Design review of a minibinder against DsrE

The site on the sulfur reduction protein DsrE, from Chloroflexota, posed a problem of mixed chemistry. A strand edge offered backbone hydrogen bonds, while the neighbouring helices and loops placed hydrophobic side chains among charged ones. A binder had to cover this surface and compensate the polar groups for the water it displaced.

Target sequence: MESVLMLINSAPSSVNTQRAGQLARTLHEQGQAVSLFLLQDGVLAALKDEAALRDLPREIACYALSEDLTLRGFTPLKVREQVQVANYTRLVALFDQHTRVIGAL

Starting minibinder, 80 residues: SKEIEVSEKTLEKIMERMKEEGFDEELNRLEEMMKEQEVFPFDDGGWFSFSIDEDNEKERKLFKIIREDLIYVLKEESEQ

The predicted pose of the binder on its target:
């Protein structure tokens, strides 16, 4: 079984983020384990007020880079409960744990 | 095996970093892998997809280098 790590660095309203969300759902429906790692402007999709990516199945693990949240002035209290706030050490581990890495970068 | 898909722009930055670090052999191998791959056309550029054979020591080393250089590139972009 393939496990897919998707890196999303684009703002929630961007075409790339919308396409990444669609691909994540499709891969999940095909039975693959999917994780999303949000970084740069992509961390905005992790915020409680943001609708993008919210409709994805709960089985899709979602992470947001702590450093990029801090740079944009957000604390972890602003992040949805389903999203894990993570650091670069977690990203390295995720890179090693997944059979496929898709950079929407 | 492990698959890595990155944009052309990001891959170019990774390769520049590999050259600066002196990973010439690994860079040559990556360039060979790119020549064997079909470019996936998207409206905003192509993604390169390549596979790493985890049973091969040289390819495991290449993967680690690519991972570290990707993280370096991502950190630099965040600081801009």
């Amino acid at each position: 079984m393939e496990s897919v790590l998707m890196l999303i660095n684009s703002a929630p309203s961007s075409v790339n983020t919308q396409r990444a969300g669609q691909l994540a759902r499709t891969l999940h429906e095909q039975g693959q384990a999917v994780s999303l790692f949000l970084l740069q402007d992509g961390v905005l999709a992790a915020l409680k007020d943001e609708a993008a990516l919210r409709d994805l199945p709960r089985e899709i693990a979602c992470y947001a880079l702590s450093e990029d949240l801090t740079l944009r002035g957000f604390t972890p209290l602003k992040v949805r409960e389903q999203v894990q706030v993570a650091n670069y050490t977690r990203l390295v581990a995720l890179f090693d744990q997944h059979t496929r890495v898709i950079g929407a970068l | 095996s492990k698959e890595i898909e990155v944009s052309e722009k990001t891959l170019e930055k990774i390769m520049e970093r590999m050259k600066e670090e002196g990973f010439d052999e690994e860079l040559n191998r990556l360039e060979e892998m790119m020549k064997e791959q079909e470019v996936f056309p998207f409206d905003d550029g192509g993604w390169f997809s390549f596979s790493i054979d985890e049973d091969n020591e040289k390819e495991r080393k290449l993967f680690k280098i690519i991972r570290e250089d990707l993280i370096y590139v991502l950190k630099e972009e965040s600081e801009q």

All structures and binding effects here were computed, not measured. Each step edited the parent sequence, meaning the best design up to that point, and every edit refers to a binder position.

Step 1, S7T/I71V, seemed to hurt predicted binding. Binder Ser7, on the first strand, had only grazed target Gly103 and Leu105, while binder Ile71, on the third helix, had rested against target Tyr88. The variant could not be placed reliably on the target, and neither edit could be blamed alone. Both were dropped.

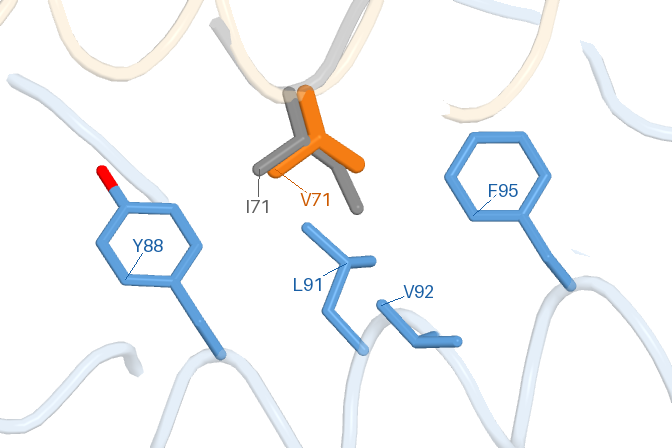
I71V near target Tyr88, Leu91, Val92 and Phe95, with the old side chain gray, the new one orange and target residues blue. Throughout, dashed lines are the polar contacts of just the one model drawn; the text follows the consensus of the predictions, so the two can differ.

Owing to K2M/R67E in step 2, the modelled complex weakened. Binder Lys2 had hydrogen-bonded to the backbone of target Phe95, Asp96 and His98. Binder Arg67 had lain against target Val92 and Phe95 and formed a salt bridge with Asp96. Glutamate might repel that aspartate, but no dependable structure emerged to test this, and the pair was discarded.

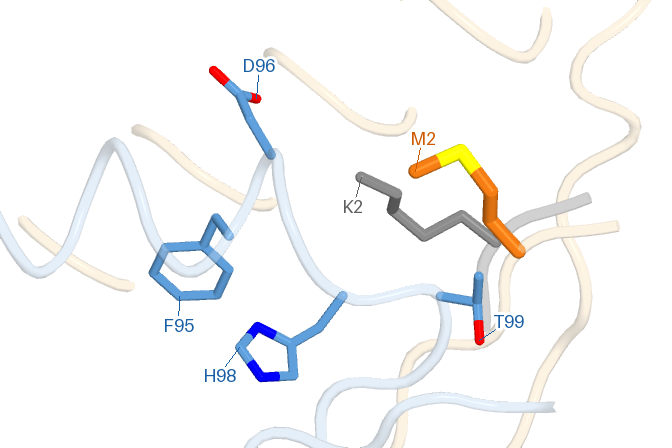
K2M beside target Phe95, Asp96, His98 and Thr99.

Introduced in step 3, T10W/E77Q compromised the predicted affinity and was set aside. Binder Thr10 had hydrogen-bonded to the backbone of target Leu105, and binder Glu77 to target Gln40. Losing either the hydroxyl or the charge could have mattered, but the variant's binding geometry was uncertain.

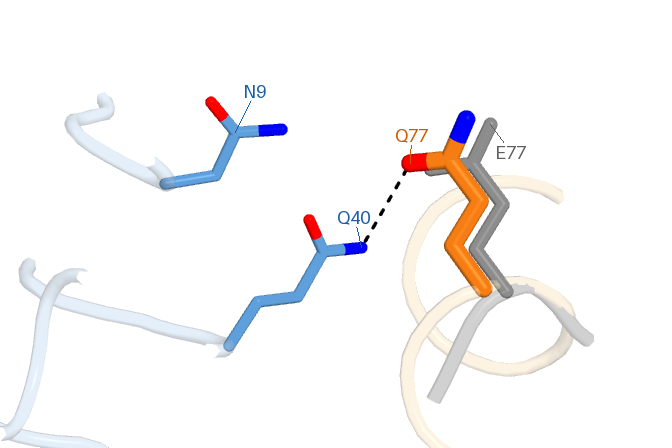
E77Q with target Asn9 and Gln40.

K2P, applied alone in step 4, yielded a looser predicted binder and was rejected. Proline cannot donate the hydrogen bonds that binder Lys2 had made to the target backbone, and it suits strands poorly. Either cost was plausible, though the model settled on no trustworthy arrangement.

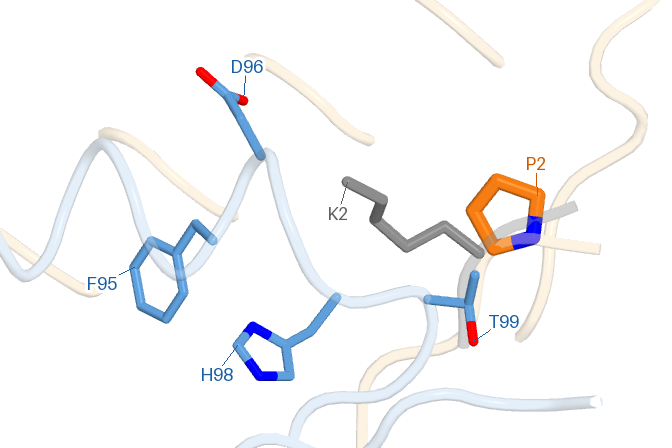
K2P next to target Phe95, Asp96, His98 and Thr99.

Step 5, D43W, appeared to hurt computed binding badly. Binder Asp43, in a loop, had formed a salt bridge with target Arg19. Tryptophan removed the charge and added bulk, effects that could not be separated without a reliable placement. The starting design remained the parent sequence.

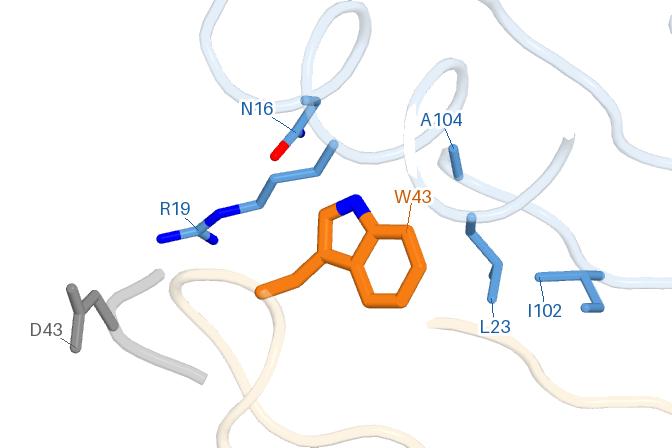
D43W, laid onto the earlier design's pose, with target Asn16, Arg19, Leu23, Ile102 and Ala104.

With F63Y in step 6, the modelled complex strengthened. Binder Phe63, on the third helix, had leaned on target Phe95, whereas Tyr63 hydrogen-bonded to the backbone of that residue and to target Asp96. The added hydroxyl probably let an aromatic side chain satisfy polar groups at the rim of a hydrophobic patch. F63Y entered the parent sequence.

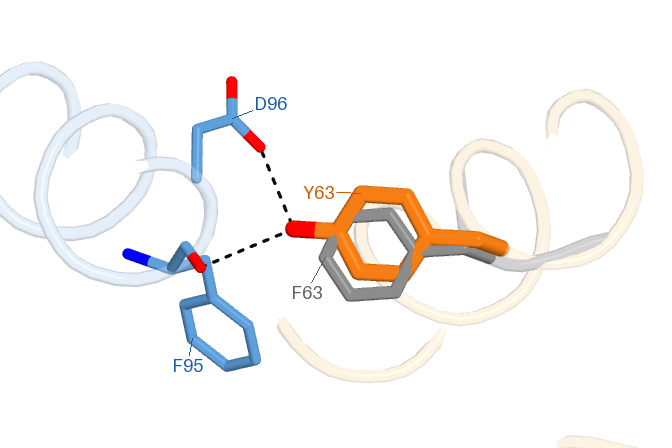
F63Y beside target Phe95 and Asp96.

Introduced in step 7, L74V lowered the expected affinity and was not kept. Both leucine and valine at this binder position touched target Leu39, and binder Glu77 even gained packing against target Gln40, so the contacts did not explain the loss. Valine's shorter reach and weaker preference for helices were possible causes.

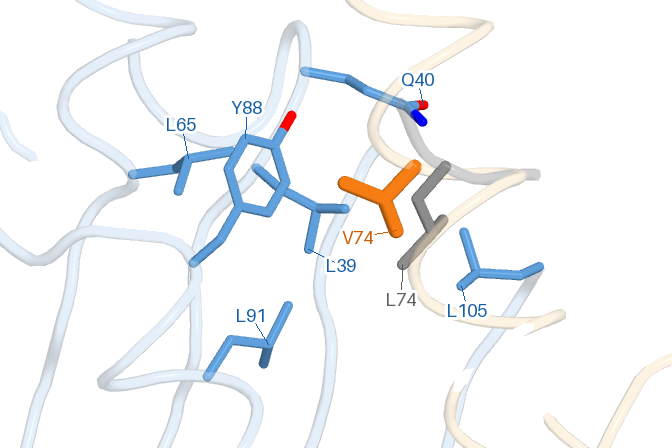
L74V among target Leu39, Gln40, Leu65, Tyr88, Leu91 and Leu105.

K2V, applied in step 8, gave a looser binder in the prediction. In the parent sequence, Lys2 had hydrogen-bonded to the backbone of target Phe95 and His98, but valine merely brushed target His98 and Thr99. Binder Tyr63 also lost its bond to target Asp96, and binder Arg67 its contact with target Val92, suggesting that lysine steadied its surroundings. Lys2 stayed.

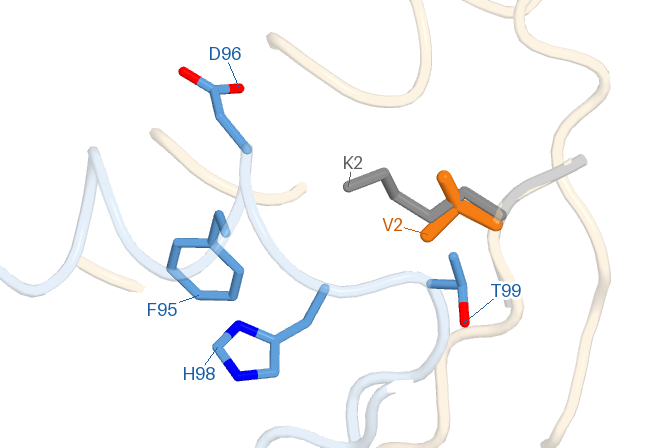
K2V with target Phe95, Asp96, His98 and Thr99.

Step 9, L70N, looked harmful to predicted binding and was dropped. Binder Leu70 had sat against target Phe95, while asparagine found no lasting partner and the binder docked differently. A polar amide was probably a poor match for this hydrophobic part of the target.

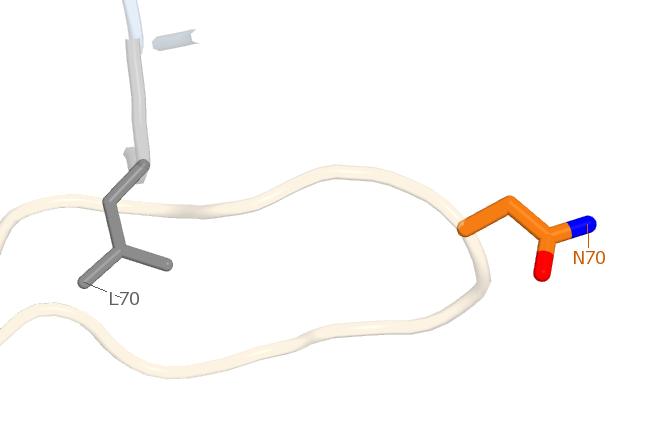
L70N, with the old binder laid onto the new pose and no target residue near enough to draw.

Owing to K2Q in step 10, the computed complex weakened. Glutamine lay against target Thr99 without reproducing lysine's backbone bonds, and binder Tyr63 and Arg67 lost the same contacts as with valine. Since even a polar replacement fell short, the position seemed to need lysine's reach, its positive charge or both. The parent sequence was unchanged.

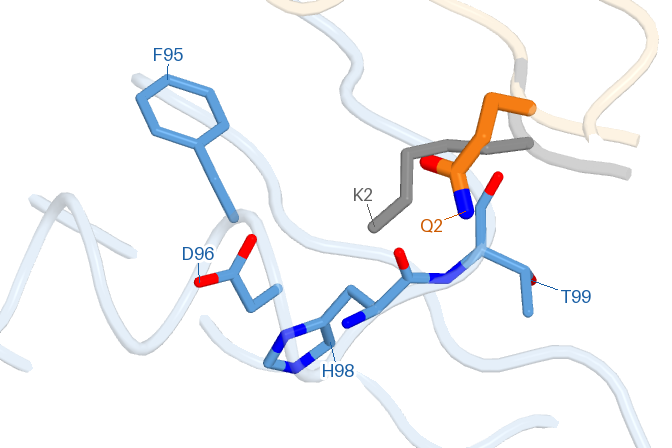
K2Q near target Phe95, Asp96, His98 and Thr99.

Introduced in step 11, E5I/N56S greatly improved the predicted affinity. Binder Glu5 had formed a salt bridge with target Arg100, paired its backbone with target Val101 and Gly103, and touched target Ile102. Isoleucine kept only the Val101 pairing and the Ile102 contact, while binder Tyr63 gained a bond to the backbone of target Asp96. Binder loop position 56 had no persistent target contact before or after.

A branched hydrophobic residue suits a strand and may have matched target Ile102 well enough to outweigh the lost salt bridge, but neither edit was tested alone. Both joined F63Y in the parent sequence.

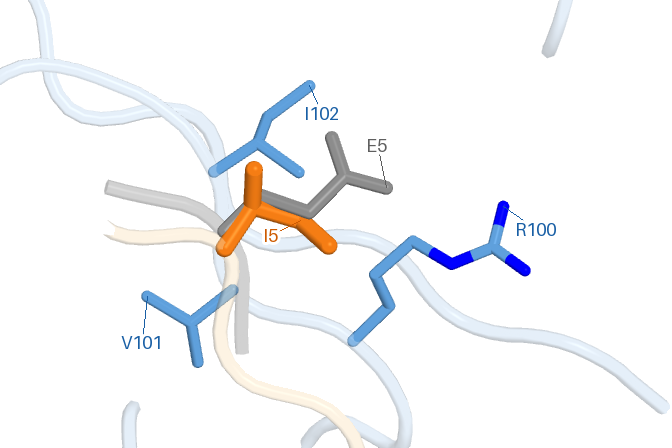
E5I alongside target Arg100, Val101 and Ile102.

D43T/I71M, applied in step 12, yielded a much looser predicted binder and was discarded. Binder Asp43 by now only skimmed target Asn16, as did threonine. Binder Ile71 had contacted target Tyr88, Val92 and Phe95, and methionine added Leu91, but binder Tyr63 lost its bond to the backbone of target Asp96. The longer side chain may have shifted the helix, although the loop edit could also have been responsible.

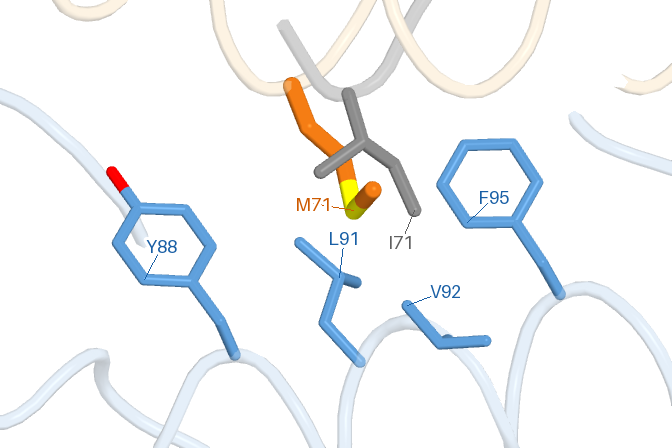
I71M among target Tyr88, Leu91, Val92 and Phe95.

Step 13, V39A, seemed to damage modelled binding severely. Neither valine nor alanine at this binder loop position held a steady contact with the target, so the interface offered no explanation. Val39 may have supported the binder's own fold, and it was retained.

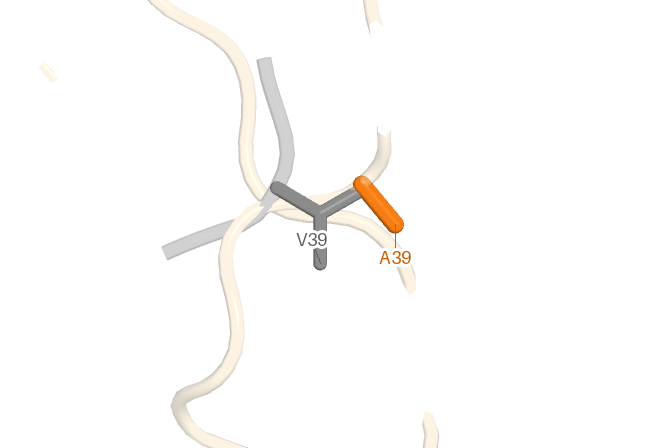
V39A, with no target residue close enough to draw.

With S7W/P41D in step 14, the predicted complex weakened sharply. In the parent sequence, Ser7 had bonded to the backbone of target Leu105 through both its own backbone and its hydroxyl. Tryptophan exchanged those bonds for packing against target Ala104. Binder position 41 lost a glancing contact with target Arg19, and binder Lys2 lost a bond to the backbone of target Asp96. Disrupted strand pairing or a loop loosened without its proline could have contributed, and neither edit was kept.

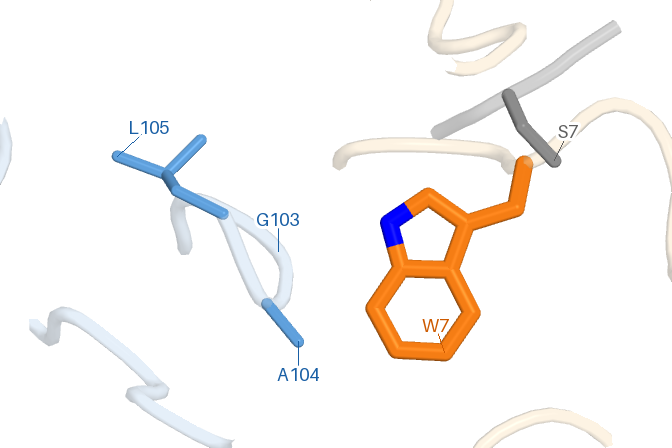
S7W beside target Gly103, Ala104 and Leu105.

Introduced in step 15, I5R/D44K gave a far poorer computed affinity and was rejected. Binder Arg5 retained the contacts with target Val101 and Ile102 and restored backbone pairing with Gly103, but it put a positive charge near target Arg100. Binder position 44 had no regular target partner in either form. Repulsion was a reasonable inference, though the paired edit left it unproven.

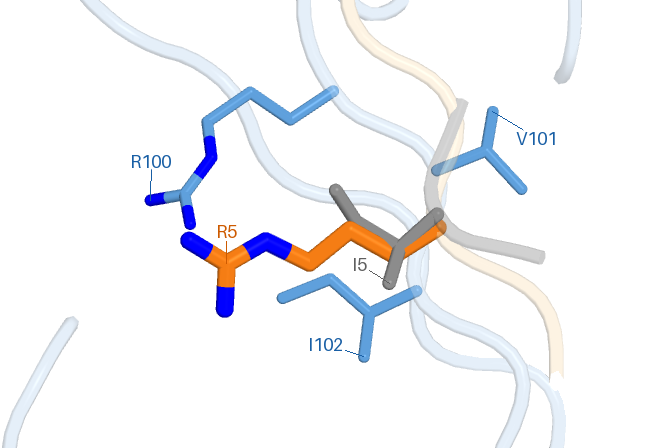
I5R with target Arg100, Val101 and Ile102.

Y63R/K75Y, applied in step 16, produced a far looser binder by prediction. It removed the binder tyrosine that had hydrogen-bonded to target Phe95 and Asp96, along with the binder lysine that had rested on target Tyr88. No credible arrangement showed what the replacements did, so the loss could not be apportioned. Both edits were dropped.

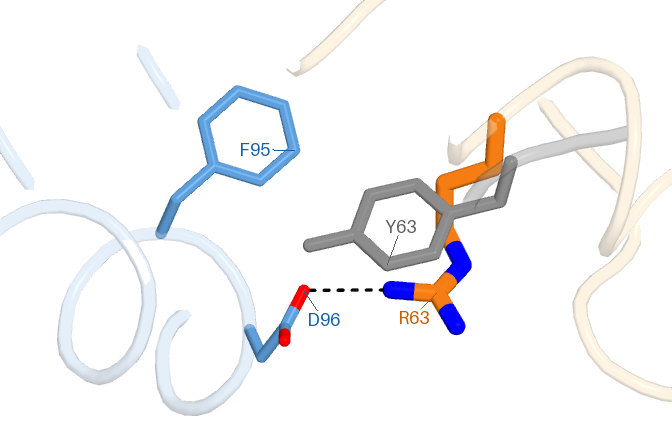
Y63R near target Phe95 and Asp96.

Step 17, L70W, appeared very harmful to predicted binding. Binder Leu70 had by then lain against target Leu105. Tryptophan reached target Leu7, Phe95, Val101 and Gly103, but binder Tyr63 lost its bonds to both the backbone and side chain of target Asp96. The large ring probably gained its contacts by displacing its neighbours, and leucine stayed.

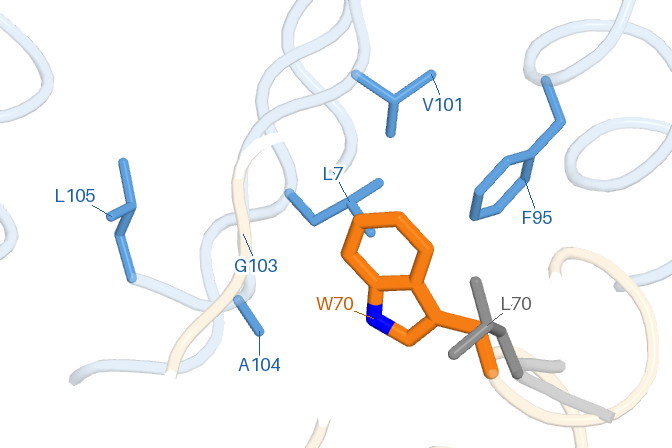
L70W among target Leu7, Phe95, Val101, Gly103, Ala104 and Leu105.

Owing to I71V, made alone in step 18, the modelled complex weakened greatly. Binder Ile71 had spanned target Tyr88, Val92 and Phe95, whereas valine reached only Tyr88. Shortening the side chain by one carbon apparently left the patch underfilled, and the edit was discarded.

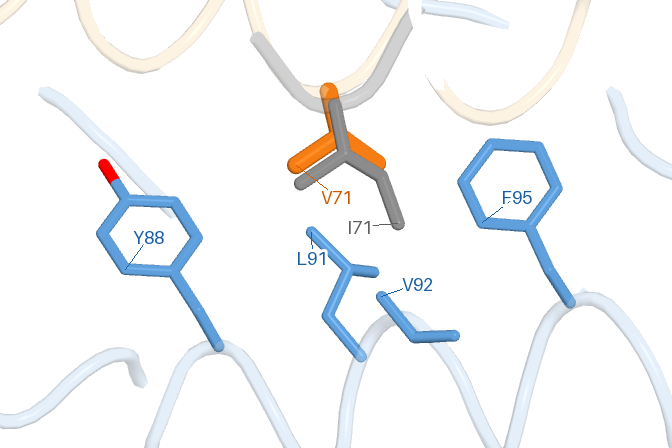
I71V with target Tyr88, Leu91, Val92 and Phe95.

Introduced in step 19, I71L severely compromised the expected affinity and was not adopted. Leucine touched target Leu91 and Val92 but gave up Tyr88 and Phe95, and binder Tyr63 lost its bond to the backbone of target Asp96. Because leucine and isoleucine are the same size, the position of the branch seemed to matter.

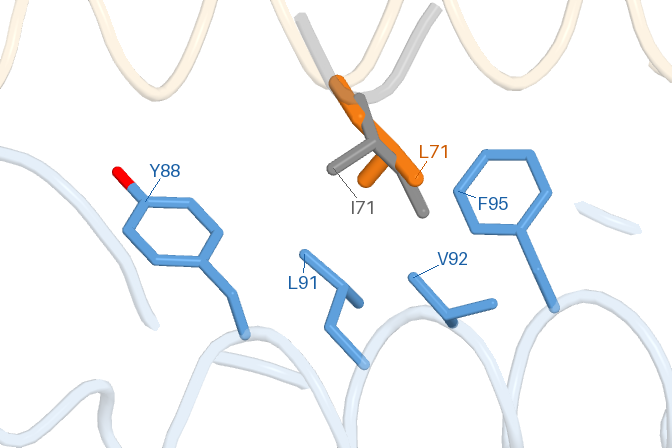
I71L beside target Tyr88, Leu91, Val92 and Phe95.

The best design overall carried E5I/N56S/F63Y. It was predicted to bind far better than the start, with a confidently modelled interface.

Final sequence: SKEIIVSEKTLEKIMERMKEEGFDEELNRLEEMMKEQEVFPFDDGGWFSFSIDEDSEKERKLYKIIREDLIYVLKEESEQ

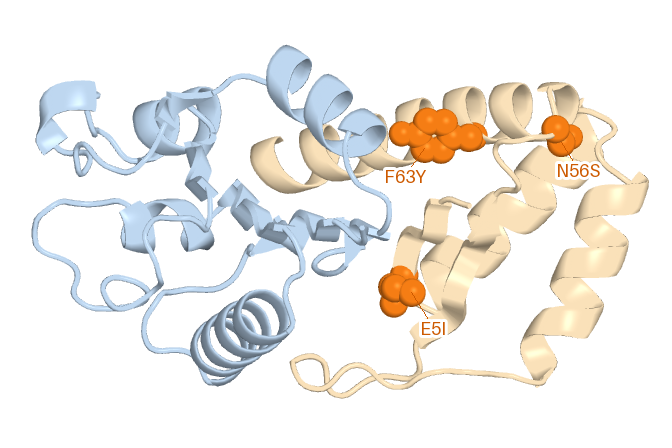
The whole final complex, with the target pale blue, the binder pale orange and side chains that differ from the start as orange spheres.

The predictions favored a binder strand paired with the target between Thr99 and Leu105. On that strand they preferred Lys2 for bonding to the target backbone, hydrophobic Ile5 against target Ile102, and small, hydroxyl-bearing Ser7 at target Leu105, although positions 5 and 7 were only edited in pairs. Binder Glu3 formed a salt bridge with target Arg100, and binder Phe42 and Trp47 added aromatic packing, but those three were never varied.

On the binder's third helix, the predictions favored Tyr63 for hydrogen bonds to target Phe95 and Asp96, with Arg67 supplying a nearby positive charge. Binder Leu70, Ile71 and Leu74 provided closely fitted aliphatic side chains for the surface formed by target Leu39, Tyr88, Val92, Phe95 and Leu105. The models argued against polar or bulky replacements at binder position 70, reshaping Ile71, shortening Leu74 or Val39, replacing Lys2, putting tryptophan at 43 and, less certainly, placing a positive charge beside target Arg100. Extra packing was not favored when it came at the expense of the binder's Tyr63 hydrogen bonds.